Designing a minibinder against a bacterial YCII-related domain-containing protein

The target is a bacterial YCII-related domain-containing protein: MTRLILFLSMLFLAACNQPASVEETTTTETEASGPSGYDPELAKELGADPYGMKQYVMAFLKAGPTRSQDSLEAAQLQRAHLDNITRLAEEGKLVLAGPFMDDGEVRGIYVFDVQTIEEAEALTASDPSIQAGRLVMELHPWYGSAALMKLNALHAAVAKEKI

The starting binder is: GLSREEQAERRRRRMERYRRALERFVEDVKENGGLSDEELESLEEFREDFLRQLRWPFDMDDDEFEDLLEALFKEYGYDFDDREDFEDFLDQ

The two are predicted to dock like this:
């Protein structure tokens, strides 16, 4: 209960930036600092720099060196991996995930809201697939839009079923 | 070799084959009856886990998905002598 309340509070902070009274305001578009629609409160909330950007760490997911598990064990490790990424998304640490559909070496990407490779390593240190050597992450400092910080909330609004 | 788009189309079709085969099989087993509550719960858990992993196949290889389906089918008496028979069963 307590962890859910803290997590929901962070989500509601993002939602509390709602434009509850922005109807027909006559003041809206004389912003001096740039393109029409710049929202300085949102920029601050999302941690945006002056260009609307933010530091992340991107992970490229690749097959690891230890893939001798049988299919049942492999499925159990992947279930644990998916549970881990779901937890990180709920905690606000994982802001984007997606598998590649082709047969390339990189199986998918994650984007973590952390500042260093070492922090990203710490987030995934307990992942059973990584511990077993089935999955390895190639980590890169990555400069991306701060708008990604809203992606989990938007995803929840368009998904009928949870991951 | 195949282009990346062709690889993706082939994978999408393969995943849909697995999904349809699983759903059809689980429905048939449930309709035939005779499962205890524990057996039914286990079958539903397998189904849910398999479908979730199929949507998010970060760590699973295609042959591992096929091995899981084949193992499920064998548990209910469907044992295939060669690969073509198994693939034909998937395409029912």
């Amino acid at each position: 209960m307590t962890r859910l309340i803290l997590f929901l509070s962070m989500l509601f902070l993002a939602a509390c930036n709602q434009p509850a009274s922005v109807e027909e305001t006559t003041t809206t578009e004389t912003e001096a600092s740039g393109p029409s629609g710049y929202d300085p409160e949102l920029a601050k909330e999302l941690g945006a720099d002056p260009y609307g950007m933010k530091q992340y760490v991107m992970a490229f997911l690749k097959a690891g060196p230890t893939r001798s598990q049988d299919s049942l064990e492999a499925a159990q490790l992947q279930r644990a991996h998916l549970d881990n990424i779901t937890r990180l998304a709920e905690e606000g640490k994982l802001v984007l995930a997606g598998p590649f559909m082709d047969d390339g070496e990189v199986r998918g990407i994650y984007v973590f809201d952390v500042q260093t490779i070492e922090e990203a390593e710490a987030l995934t240190a307990s992942d059973p697939s990584i511990q077993a050597g089935r999955l390895v992450m190639e980590l890169h400092p990555w400069y991306g839009s701060a708008a990604l910080m809203k992606l989990n909330a938007l995803h929840a609004a368009v998904a009928k079923e949870k991951i | 070799g195949l282009s990346r788009e062709e690889q993706a189309e082939r994978r999408r079709r393969r995943m849909e084959r697995y999904r349809r085969a699983l759903e059809r099989f689980v429905e048939d087993v449930k309709e035939n009856g005779g499962l205890s509550d524990e057996e039914l719960e286990s079958l539903e858990e397998f189904r849910e886990d398999f479908l979730r992993q199929l949507r998010w196949p970060f760590d699973m290889d295609d042959d591992e998905f096929e091995d899981l389906l084949e193992a499920l089918f064998k548990e209910y008496g469907y044992d295939f002598d060669d690969r073509e028979d198994f693939e034909d069963f998937l395409d029912q």

All structures and outcomes described here are computed predictions, and none has been measured in an experiment.

The first trial takes the starting binder as the baseline and makes the change P57V, at a loop proline resting on target Pro99. It is predicted to be neutral and is not kept. Valine only grazes target Gln78, Pro99 and Arg107, while nearby hydrogen bonds rearrange, so the proline ring seems dispensable.

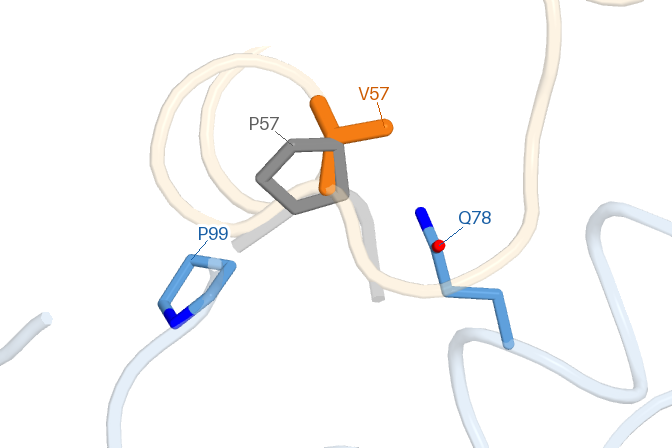
P57V beside target Gln78 and Pro99, with the old side chain gray, the new one orange and target residues blue. The close-ups each come from a single predicted structure, whose polar contacts are dashed; some don't hold up in repeat predictions, and the text doesn't count them.

D59V replaces a loop aspartate that forms salt bridges with target Arg67 and Arg134 and a hydrogen bond with Ser129. The design ranks better and becomes the baseline. Valine nestles among target Leu77, Gln78, His81, Ser129, Arg134 and Leu135, keeping backbone hydrogen bonds to Gln78 and Arg134. Despite the nearby arginines, this pocket probably suits a nonpolar group better than a carboxylate, which is costly to strip of water.

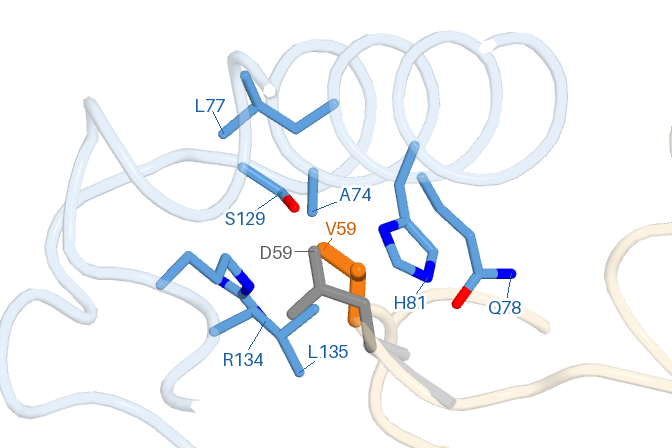
D59V among target Leu77, Gln78, His81, Ser129, Arg134 and Leu135.

Q53V alters a glutamine in the binder's second helix that lies against target Gln78 and hydrogen-bonds to it. This change is predicted to be harmful and is dropped. Valine scarcely reaches target Arg79 and Leu82, and binder Arg52 loses its hydrogen bonds to target Leu82 and Thr86. The position appears to need glutamine's length and polar tip, and valine is also a poorer helix former.

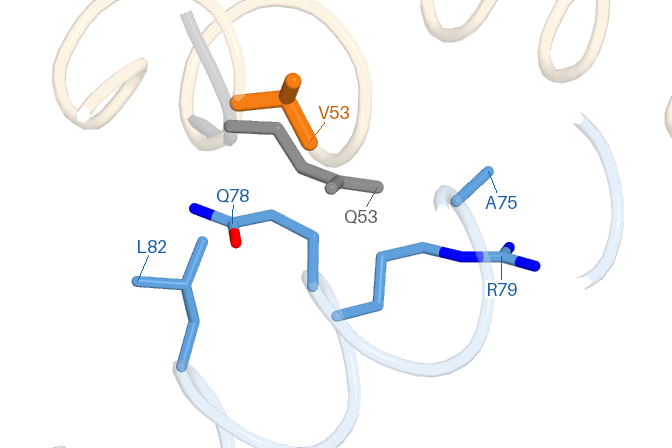
Q53V near target Ala75, Gln78, Arg79 and Leu82.

In R4I+D49G, both original residues make salt bridges: binder Arg4, in the first helix, with target Asp102, and binder Asp49, in the second, with target Arg79. The pair ranks worse, so the baseline stands. Isoleucine still touches Asp102, but glycine has no lasting contact. The lost charge pairs or glycine's flexibility could be responsible, and neither change can be singled out.

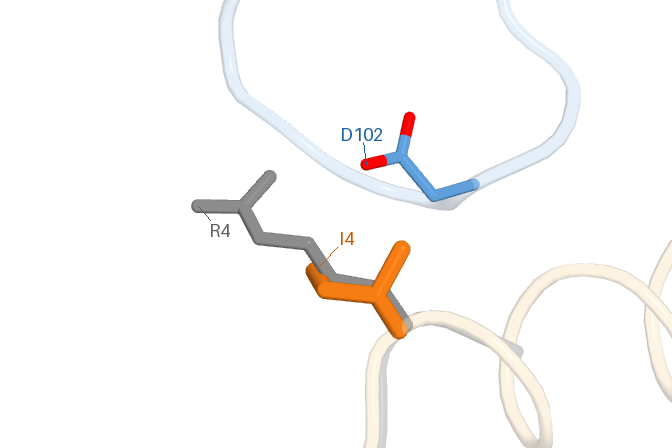
R4I next to target Asp102.

D61N swaps an acid for its amide at a loop position that pairs with target Arg67, Arg107 and Arg134. The swap is predicted to be deleterious and is discarded. Asparagine only brushes those arginines. Since its shape is so close to aspartate's, the negative charge is probably what this basic patch favors.

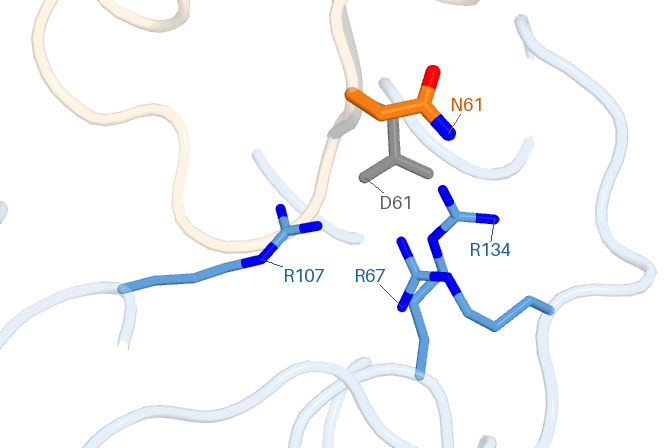
D61N with target Arg67, Arg107 and Arg134.

Next comes F58S+E64Y. Binder Phe58, in the loop, sits against target Leu61, Gly98, Pro99, Arg107, Gly108 and Tyr110, while binder Glu64, in the third helix, touches target Ser71 and pairs with Arg134. The result ranks worse and is set aside. Serine makes only glancing contacts, and tyrosine lies on target Ala74 and Ala75 without the salt bridge. Either the vacated pocket or the missing charge could explain the decline.

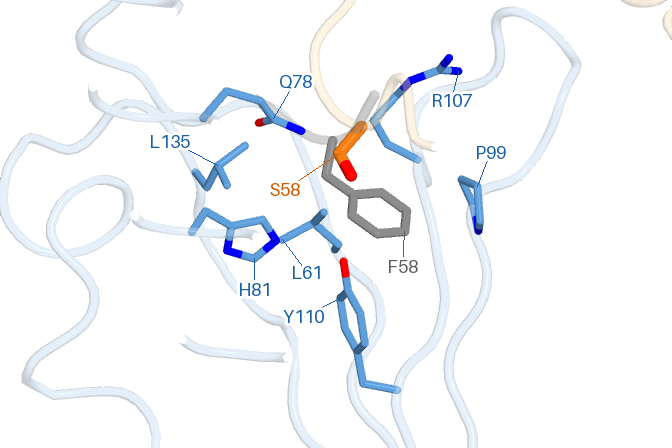
F58S amid target Leu61, Gln78, His81, Pro99, Arg107 and Tyr110.

E64Y is then made alone, again replacing the glutamate that meets target Ser71 and Arg134. It ranks far worse and is not adopted. The binder shifts, tyrosine settles on target Ala75 and Gln78, and the first helix loses contacts with target Met101 and Asp102. A bulky ring in place of the acid seems to disturb the whole docking. Because this change does more harm alone than with F58S, the earlier pair cannot establish what losing Phe58 costs.

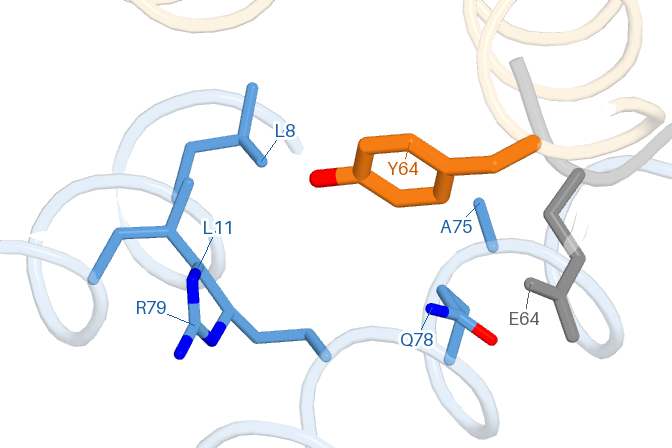
E64Y near target Ala75, Gln78 and Arg79, with the old binder overlaid on the new pose.

R55Y+L68V changes a second-helix arginine that hydrogen-bonds to the backbone of target Lys162, and a third-helix leucine that skims target Ser71 and Ala75. Together they are predicted to be beneficial, and both join D59V in the baseline. Tyrosine leans on target Ile163, while valine lightly touches target Ser71, Leu72 and Ala75. The ring's nonpolar contact is a plausible source of the gain, although neither change is tested alone.

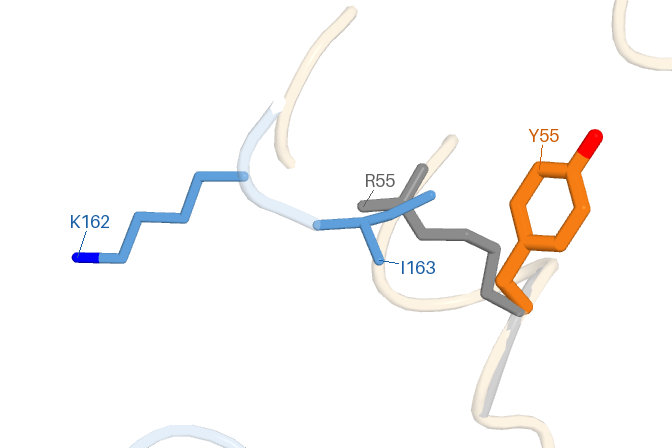
R55Y beside target Lys162 and Ile163.

Q53V+W56A revisits binder Gln53, now bonded to target Ala75 and Gln78, and replaces the loop tryptophan that spans target Leu82, Ala97, Pro99 and Ile163. The combination is predicted to be very harmful and is rejected. The binder moves, leaving valine against target Gln78 and alanine against only Leu82. Q53V alone does less damage on an earlier baseline, which suggests that tryptophan's broad surface helps hold the pose.

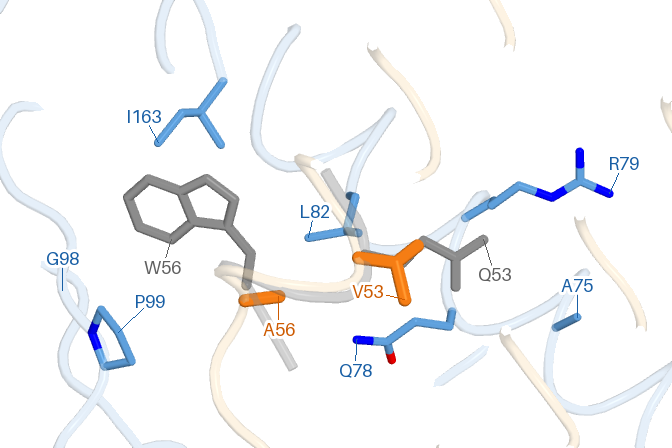
Q53V+W56A with target Ala75, Gln78, Leu82, Pro99 and Ile163.

F58Y adds a hydroxyl to the binder ring seated among target Leu61, Gly98, Pro99 and Tyr110. The ranking is about the same, and phenylalanine stays. Tyrosine keeps most of the packing, reaches target His81 and Leu82, and hydrogen-bonds to the Gly98 backbone. The pocket seems to accept either ring, with the new bond perhaps only repaying the cost of burying the hydroxyl.

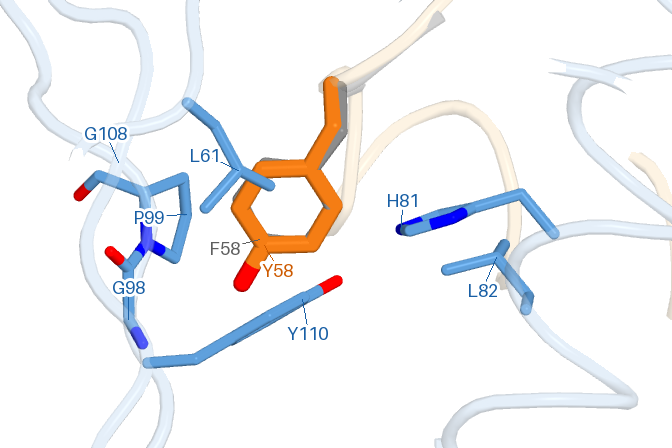
F58Y among target Leu61, His81, Leu82, Gly98, Pro99 and Tyr110, with the old binder overlaid on the new pose.

R10Y replaces a first-helix arginine that forms a salt bridge with target Asp103. The change is predicted to be harmless but is not carried forward. Tyrosine finds no stable partner. This bridge may be redundant, since binder Arg11 also pairs with Asp103.

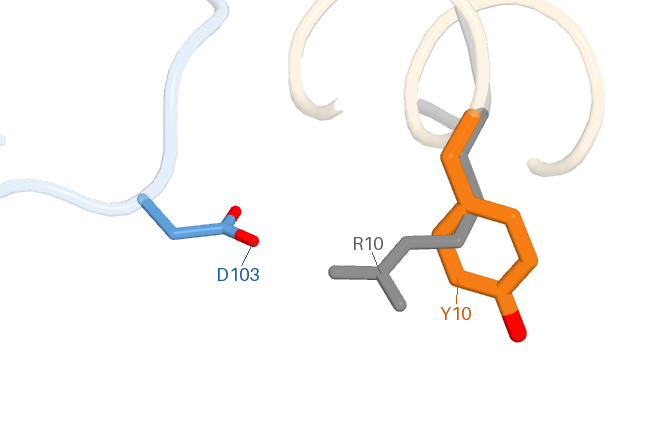
R10Y near target Asp103.

Further along that helix, M15R exchanges a methionine in faint contact with target Met101. It ranks level with the baseline, which is retained. Arginine lies more fully against Met101, but the added contact apparently counts for little.

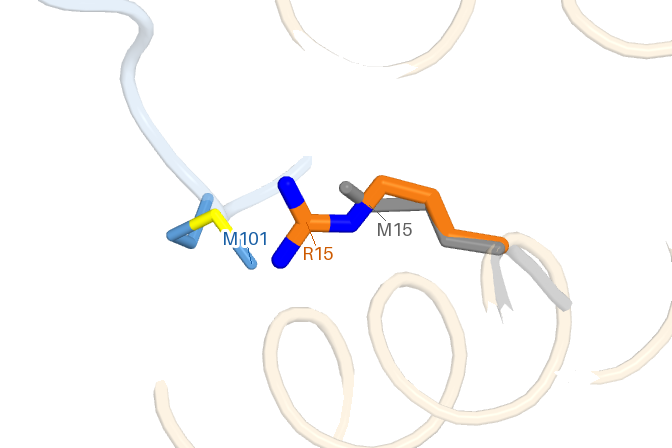
M15R next to target Met101.

P57L+V68I enlarges two lightly engaged binder residues: Pro57, near target Gln78, Pro99 and Arg107, and Val68, near target Ser71, Leu72 and Ala75. This design ranks worse and is dropped. Leucine meets Gln78 and isoleucine presses on Ser71, Leu72 and Ala75, but binder Gln53 loses its bond to Ala75 and its packing on Gln78. Binder Phe46 also picks up target Leu8 and Phe12. The extra bulk may unsettle the second helix's fit, though the two changes cannot be separated.

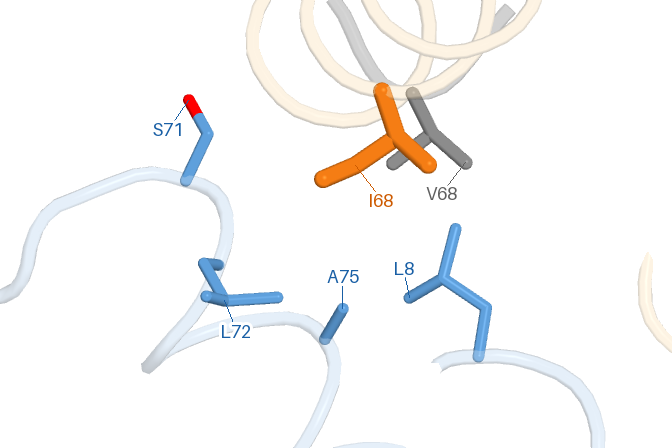
V68I with target Leu8, Ser71, Leu72 and Ala75, with the old binder overlaid on the new pose.

V59E puts an acid in place of the valine lodged among target Leu77, Gln78, His81 and Leu135. It is predicted to be deleterious, so valine remains. Glutamate hydrogen-bonds to target Ser129 and pairs with Arg134, but gives up the packing on Leu77 and His81. As with aspartate, polar bonds here seem to be worth less than a snug nonpolar fit.

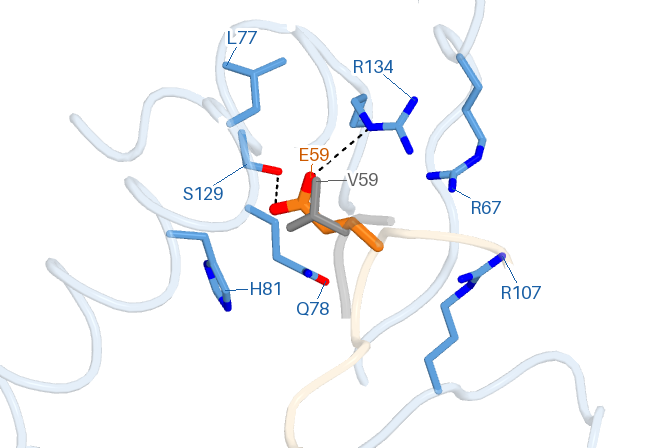
V59E among target Arg67, Leu77, Gln78, His81, Ser129 and Arg134.

D49T+E64D alters the binder acids paired with target Arg79 and Arg134, respectively. The predicted effect is neutral, and the baseline is unchanged. Threonine touches Arg79 without a salt bridge, while aspartate keeps the bridge to Arg134 and hydrogen-bonds to target Ser71. Unless the changes offset each other, binder position 49 can do without its charge and position 64 accepts either acid.

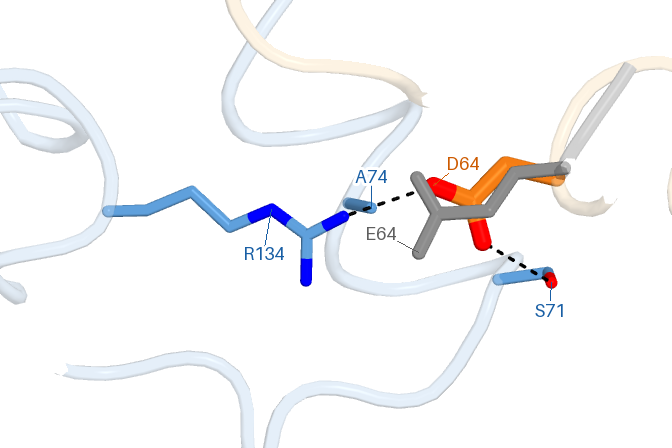
E64D beside target Ser71, Ala74 and Arg134, with the old binder overlaid on the new pose.

The best design overall is D59V+R55Y+L68V, which ranks far better than the start and has a confidently predicted interface. Its sequence is: GLSREEQAERRRRRMERYRRALERFVEDVKENGGLSDEELESLEEFREDFLRQLYWPFVMDDDEFEDVLEALFKEYGYDFDDREDFEDFLDQ

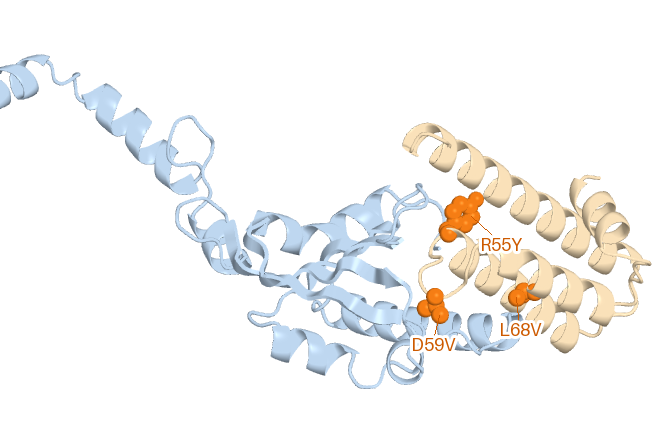
The final complex, with the target pale blue, the binder pale orange and the side chains that differ from the start as orange spheres.

Against this target, the predictions favor an interface centered on the binder's loop. They point to a large aromatic at position 56 over target Leu82 and Pro99, and accept phenylalanine or tyrosine at 58 beside target Leu61 and Tyr110. They favor a compact nonpolar side chain at 59 against target Leu77 and His81, and an acid at 61 facing the target's arginines. On the flanking helices, they prefer glutamine at 53 for target Gln78, an acid at 64 for target Arg134, and the binder pair Tyr55 and Val68.

Binder positions 10, 15 and 57 tolerate the single changes tried. The predictions argue against an acid at 59, a neutral amide at 61, valine at 53 and especially tyrosine at 64, as well as the pairs R4I+D49G, P57L+V68I and Q53V+W56A.